User: Which surface does the binder cover on this target, a CarD-like protein from Eubacteriales?

Target: MYEIGDVFVYGANGACEITDIKEEKFARETKIYYILSPFFDARETIFVPVDNEALTGKMKKVLSREEVMDMIRSIPEAESIWNDNANMRREEYRKIINAADRKELVKLLKTLHDQKSKLEEIGKNLSVSDEKYYRKAQNIIHSEIAMVLELEMKEVEPFIEQVLNAA

Starting binder: MNVIIRTLTLPSGTEVRVRMEFSRDDDGGTPVLTLIFEGRRGPLRRVTLLPQDFDPEDPAEPRRFAAETEAQIIEIVDRARRAD

A model of the two together, with the target as the first chain:
Amino acid sequence: MYEIGDVFVYGANGACEITDIKEEKFARETKIYYILSPFFDARETIFVPVDNEALTGKMKKVLSREEVMDMIRSIPEAESIWNDNANMRREEYRKIINAADRKELVKLLKTLHDQKSKLEEIGKNLSVSDEKYYRKAQNIIHSEIAMVLELEMKEVEPFIEQVLNAA
Amino acid sequence: MNVIIRTLTLPSGTEVRVRMEFSRDDDGGTPVLTLIFEGRRGPLRRVTLLPQDFDPEDPAEPRRFAAETEAQIIEIVDRARRAD
């Protein structure tokens, strides 16, 4: 059972905080909900039924500061998951985003970062779909980094570069 | 995804245009209602509800669910706007 003020990663929404726990009636059911607010989009609110283990099981405890630093340092060595078949990789990326598994997200970030760099060298861009998933993966990973290290979102990418260049 | 747009009258008498998006979450399994409406200060607000009792495969379900939950939706919208 979580409490008001608890923080976690919630799927594609990234780093979230419980801002309230409230009983609400919808249709004919009265349930208790966690009311979630993404840290970096306070205009969004998400109601998650407390008694639904499939939905609450997606709430992942945020990393420690040390674990965040380890995750950042792992990015350059992440395994590529590139697949030339666009339909197959789109489905794979969708699953990675929805699960918000950090190891898979890091692989996705590294893969699309490298692909974007390769394409830019020849004057091309990522496909619209690949760019979408790149931004989604960035948002999830960067929101947790920003929240744990007390950075603004815009400060995250320069910070990652600084850490990786010093290594 | 099915969209219903309604103008709801808040307890204050203010009318608010609310876009109701009926979809599945990113896992593809859980029915989700997202409410999108203008906040008092202008920027759009998004409220995501994870309801259990509409069938996202039935095109008649959004209208049924919206009708059955209108009072609760009004309260949620009003509360969110007052927090602005």

Reply: The 84-residue minibinder pairs its fourth strand with the target's backbone from Arg43 to Phe47. Its helix lies over the target's Phe26 and Ala27, and a loop reaches the target's Lys58, Arg94 and Asn98. All structures and outcomes here are computational predictions, not experimental measurements.

User: The first round changes the binder's valine 47 to histidine and isoleucine 76 to methionine. What happens?

Reply: The modelled interaction gets much weaker. Val47 rests against the target's Thr45 and Phe47, and Ile76 against its Phe26 and Phe47. The variant has no reliable pose. Polar histidine may suit this greasy patch poorly, but either substitution could be responsible.

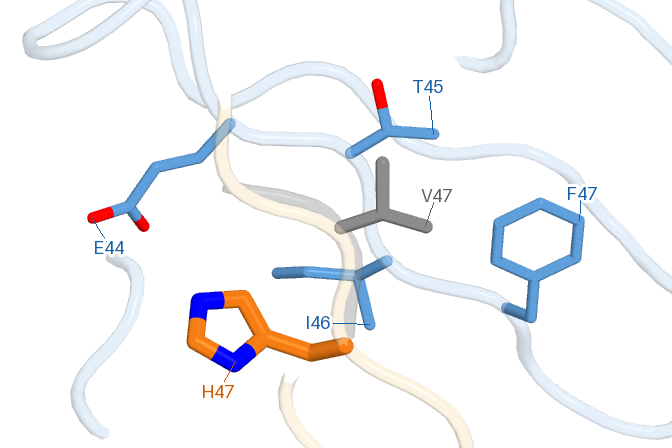
Valine 47 to histidine near the target's Thr45 and Phe47, with the old side chain gray, the new one orange and target residues blue. Throughout, dashed lines are the polar contacts of just the one model drawn; only those that persist from model to model count as bonds in the text.

User: What about arginine 46 to glutamate with phenylalanine 65 to tyrosine?

Reply: The pair is predicted to be very damaging, leaving no trustworthy pose. In the starting binder, Arg46 forms a salt bridge with the target's Glu44, while Phe65, on the helix, touches the target's Ala27. Glutamate would replace that attraction with repulsion, a plausible cause that this round cannot isolate.

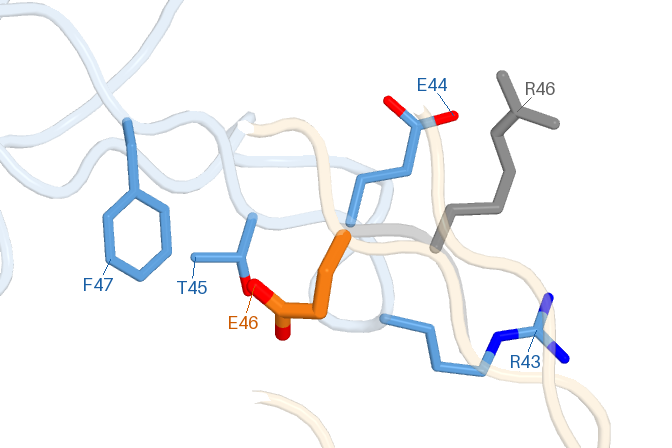
Arginine 46 to glutamate, laid onto the earlier pose, beside the target's Arg43, Glu44 and Thr45.

User: And aspartate 25 to phenylalanine, on the second strand?

Reply: It is predicted to be tolerated. The binder trades a salt bridge with the target's Lys58 for packing on its Tyr10 and Leu55. The binder's Asp26 picks up Lys58 but loses a hydrogen bond to the target's Arg94. Gains and losses seem to cancel, and the substitution is not kept.

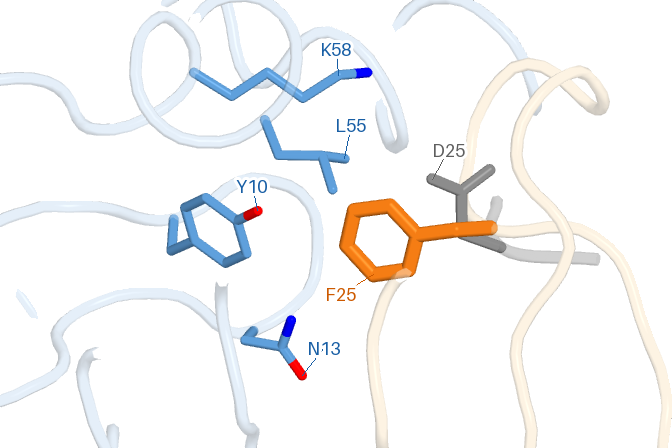
Aspartate 25 to phenylalanine near the target's Tyr10, Leu55 and Lys58.

User: How does aspartate 26 to phenylalanine fare with leucine 50 to glutamate?

Reply: It comes out far behind in the prediction, with no dependable placement. The binder's Asp26 normally meets the target's Arg94 and Asn98, and Leu50 pairs with the backbone of the target's Phe47. A ring among polar partners could be costly, as could a charge near hydrophobic ones.

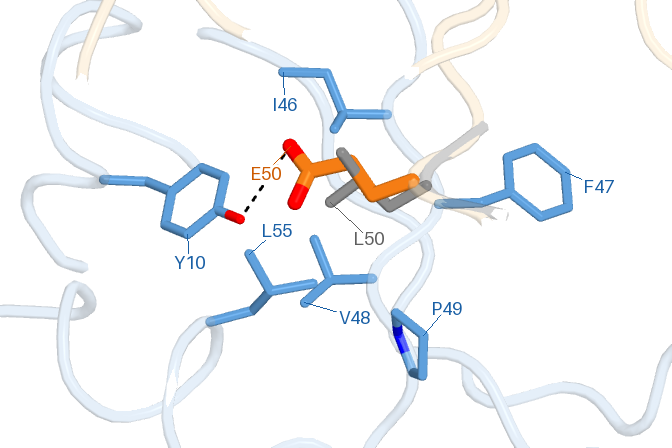
Leucine 50 to glutamate among the target's Tyr10, Ile46, Phe47 and Leu55.

User: What does phenylalanine 65 to tyrosine do alone?

Reply: The modelled interface is about as good as before, so the starting design remains the current lead. Tyr65 only grazes the target's Phe26 and Ala27, and the binder's Thr69 loses contact with Phe26. This tolerance points to Glu46 as the main problem in the earlier pair.

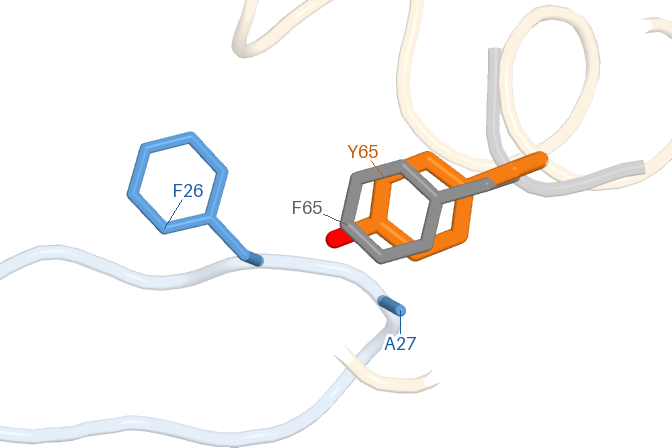
Phenylalanine 65 to tyrosine beside the target's Phe26 and Ala27.

User: How about aspartate 27 to tyrosine with arginine 46 to histidine?

Reply: The calculation strongly disfavors them and settles on no credible pose. Both remove salt bridge partners: the binder's Asp27 pairs with the target's Lys58, and Arg46 with its Glu44. Shorter, mostly neutral histidine is probably a poor stand-in for arginine, though the two effects cannot be separated.

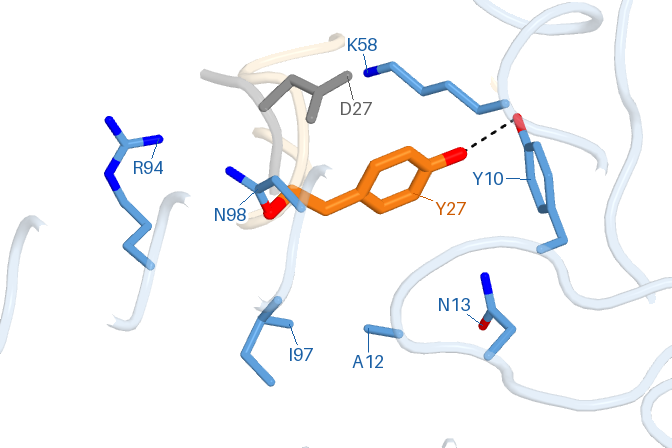
Aspartate 27 to tyrosine near the target's Lys58, Arg94 and Asn98.

User: What follows from threonine 48 to leucine and glutamine 72 to tyrosine?

Reply: The modelled interface deteriorates sharply. The binder's Thr48 makes backbone hydrogen bonds with the target's Thr45 and Phe47, while Gln72 bonds to the backbone of the target's Lys25 and lies against its Phe26. The new contacts are uncertain. Leucine has a lower strand preference than threonine, and tyrosine may crowd the helix.

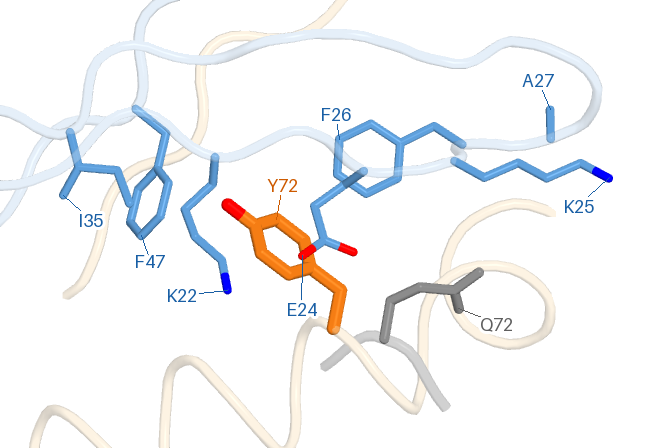
Glutamine 72 to tyrosine near the target's Glu24, Lys25 and Phe26.

User: And leucine 44 to phenylalanine with isoleucine 76 to lysine?

Reply: This variant falls behind in the prediction and lacks a convincing pose. The binder's Leu44 only brushes the target's Arg43, whereas Ile76 sits on its Phe26 and Phe47. A charge against those rings is the likelier culprit, although that is an inference.

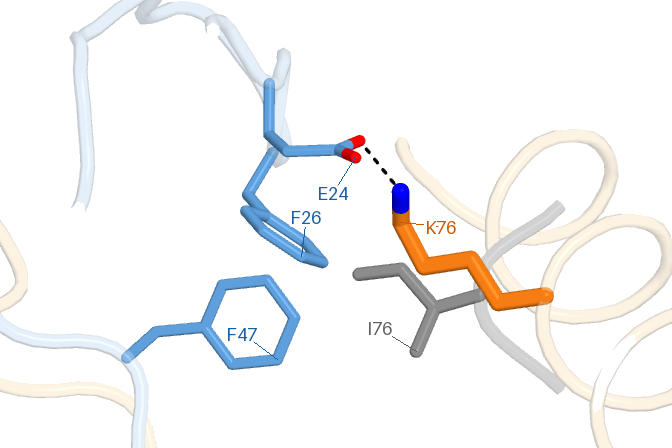
Isoleucine 76 to lysine beside the target's Glu24, Phe26 and Phe47.

User: What about leucine 44 to valine with aspartate 53 to valine?

Reply: The modelled interaction is essentially unchanged. Val44 skims the target's Arg43 just as leucine does, and binder loop position 53 has no persistent contact either way. Both appear peripheral here, and neither substitution is carried forward.

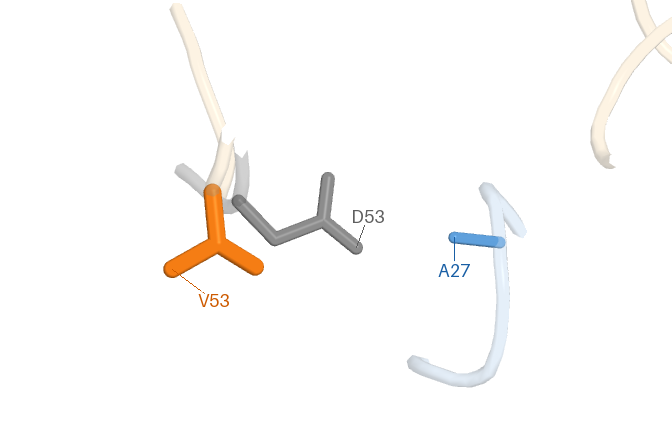
Aspartate 53 to valine, shown with the target's Ala27.

User: How does threonine 69 to leucine do, on the helix?

Reply: It is predicted to be highly damaging. The binder's Thr69 fits against the target's Phe26 and Ala27, and with leucine no reliable pose emerges. The space probably cannot take a larger side chain, even a hydrophobic one, and the hydroxyl is lost too.

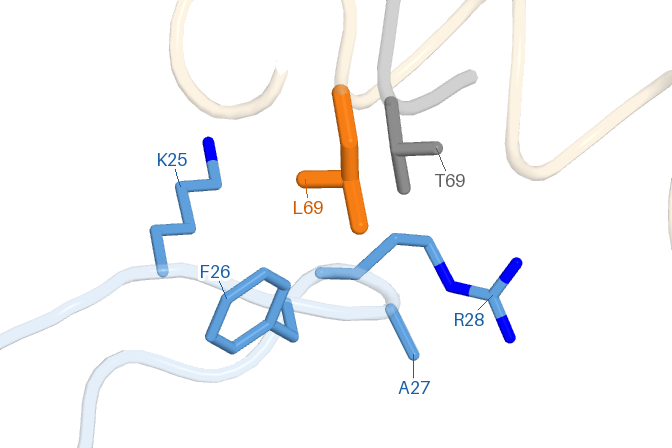
Threonine 69 to leucine by the target's Phe26, Ala27 and Arg28.

User: And arginine 46 to tyrosine by itself?

Reply: The modelled interaction becomes far weaker, and the binder's placement is uncertain. Tyrosine could still make Arg46's backbone hydrogen bonds to the target's Arg43 and Thr45, but not its salt bridge to Glu44. That suggests the long, positive side chain matters, consistent with the glutamate and histidine variants.

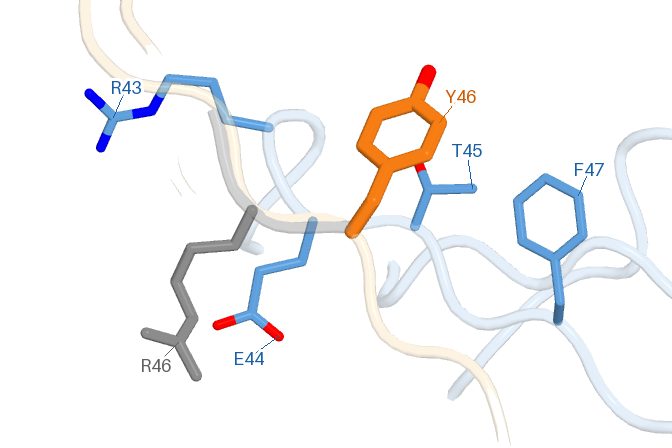
Arginine 46 to tyrosine, laid onto the earlier pose, near the target's Arg43, Glu44 and Thr45.

User: What happens with leucine 49 to proline, in the fourth strand?

Reply: The calculation disfavors it. Leu49 covers the target's Phe26 and Phe47, whereas proline leaves Phe26 and meets its Phe47, Pro49 and Leu55 in a shifted pose. The binder's Arg46 loses its backbone pairing with the target's Arg43, which binder residues 42 to 44 engage instead. Proline probably distorts the strand as well as uncovering a ring.

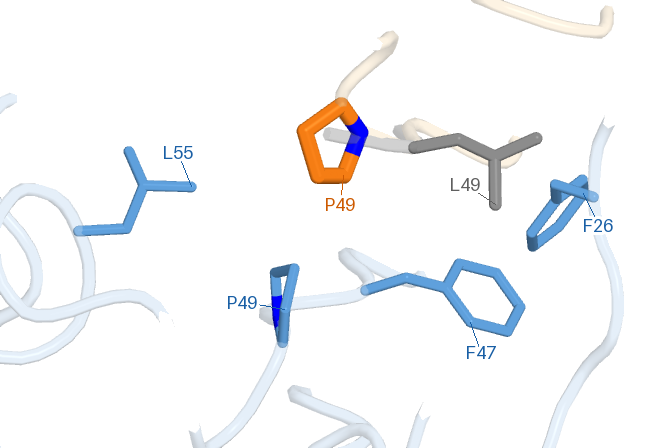
Leucine 49 to proline among the target's Phe26, Phe47, Pro49 and Leu55.

User: And next door, leucine 50 to valine?

Reply: It comes out level in the prediction and is not adopted. Valine, well suited to strands, preserves the backbone pairing with the target's Phe47 and adds packing on its Leu55. The extra contact brings no evident gain.

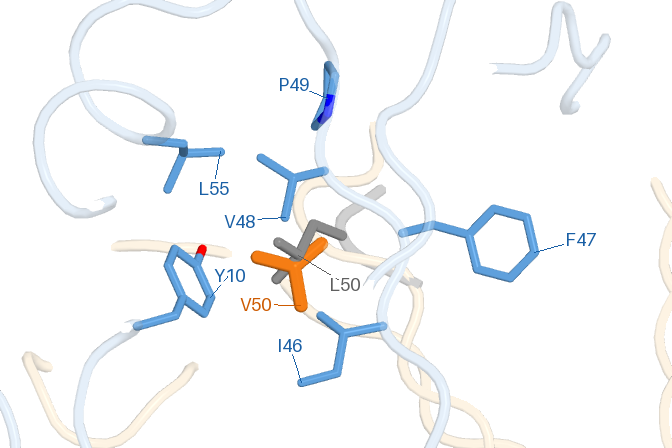
Leucine 50 to valine near the target's Ile46, Phe47 and Leu55.

User: What does arginine 45 to asparagine do?

Reply: The calculation is indifferent to it, so Arg45 stays. The shorter asparagine largely withdraws from the target's Arg43, which gains a salt bridge with the binder's Asp84. The binder's Gln72 loses its bond to the target's Lys25. Unlike its neighbor at 46, this arginine seems dispensable.

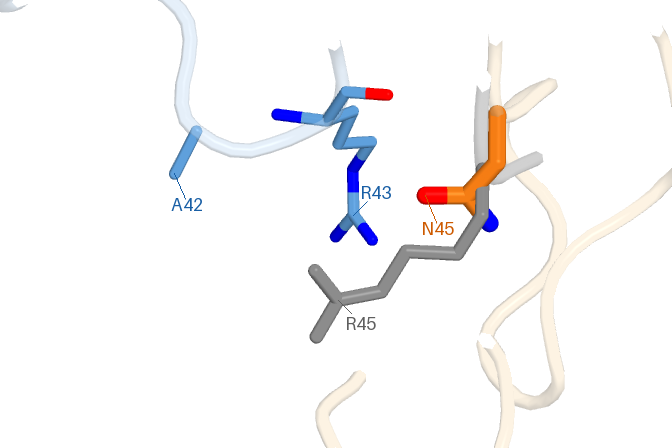
Arginine 45 to asparagine beside the target's Ala42 and Arg43.

User: How about threonine 69 to serine?

Reply: The modelled interface improves, and this becomes the current lead. Serine keeps the packing on the target's Phe26 and hydrogen-bonds to the backbone of its Ala27. The binder's Phe65 now reaches Phe26, Glu68 reaches Ala27, and Gln72 switches its hydrogen bond from the target's Lys25 to Glu24. Dropping a methyl group may let the helix settle better, which fits leucine's poor showing.

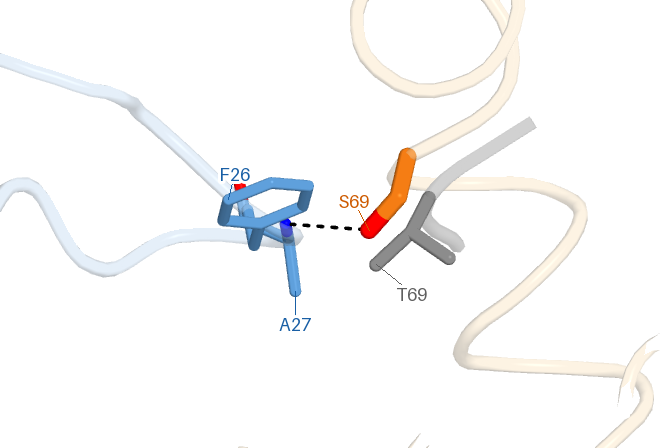
Threonine 69 to serine next to the target's Phe26 and Ala27.

User: With Ser69 in place, what about aspartate 25 to leucine and proline 51 to aspartate?

Reply: The pair is predicted to be strongly advantageous, and both join the current lead. Pro51 rests on the target's Pro49 and Leu55. Asp51 keeps the Pro49 contact and adds a salt bridge and backbone hydrogen bond with the target's Lys31, plus a hydrogen bond to its Asn52. Binder position 25 merely swaps a glancing contact with the target's Lys58 for one with Leu55, while Asp26 exchanges its backbone bond to the target's Arg94 for a salt bridge and bonds to Asn98. Asp51 looks the likelier contributor, but no variant isolates it.

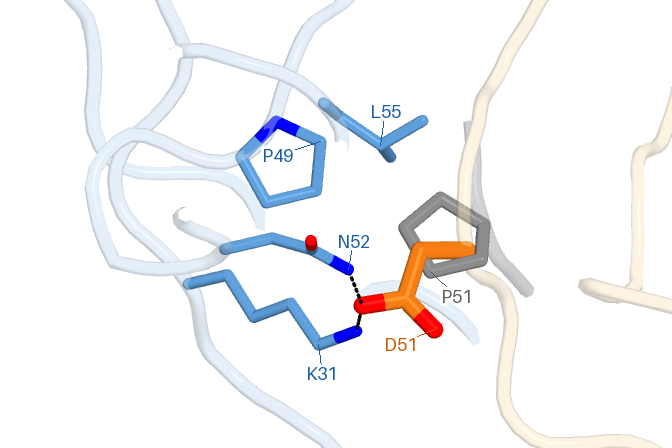
Proline 51 to aspartate among the target's Lys31, Pro49, Asn52 and Leu55.

User: And arginine 64 to alanine?

Reply: Predicted binding hardly moves, and the substitution is left out. The binder's Arg64 lies near the target's like-charged Arg28, while alanine makes no lasting contact. Any repulsion is probably mild at this edge of the interface.

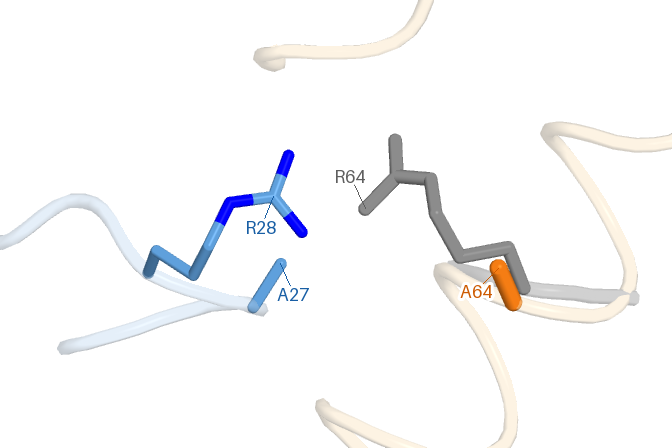
Arginine 64 to alanine near the target's Ala27 and Arg28.

User: Which design is best overall?

Reply: The one combining threonine 69 to serine, aspartate 25 to leucine and proline 51 to aspartate. It has a confident modelled interface and comes out far ahead of the start in the prediction.

Final binder: MNVIIRTLTLPSGTEVRVRMEFSRLDDGGTPVLTLIFEGRRGPLRRVTLLDQDFDPEDPAEPRRFAAESEAQIIEIVDRARRAD

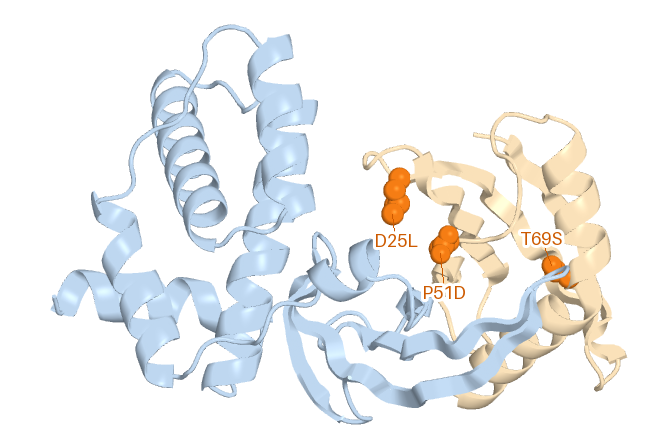
The whole final complex, with the target pale blue, the binder pale orange and side chains that differ from the start as orange spheres.

User: So what does this target want from a binder?

Reply: The predictions favor a strand that pairs through binder positions 46, 48 and 50 with the target's Arg43, Thr45 and Phe47, with a long positive side chain at 46 facing the target's Glu44. The binder's hydrophobic Val47, Leu49 and Ile76 cover the target's Phe47, and the latter two also cover its Phe26. Binder position 69 does best with a small hydroxyl side chain that reaches the backbone of the target's Ala27. Around this core, the best model places the binder's Asp51 against the target's Lys31 and Asp26 against its Arg94, though neither is tested alone.

The calculations argue against bulk at binder position 69, proline at 49 and replacing Arg46. Less directly, they argue against polar or charged groups on the target's two phenylalanines. Binder positions 25, 44, 45, 53, 64 and 65 each accept at least one substitution with little predicted effect.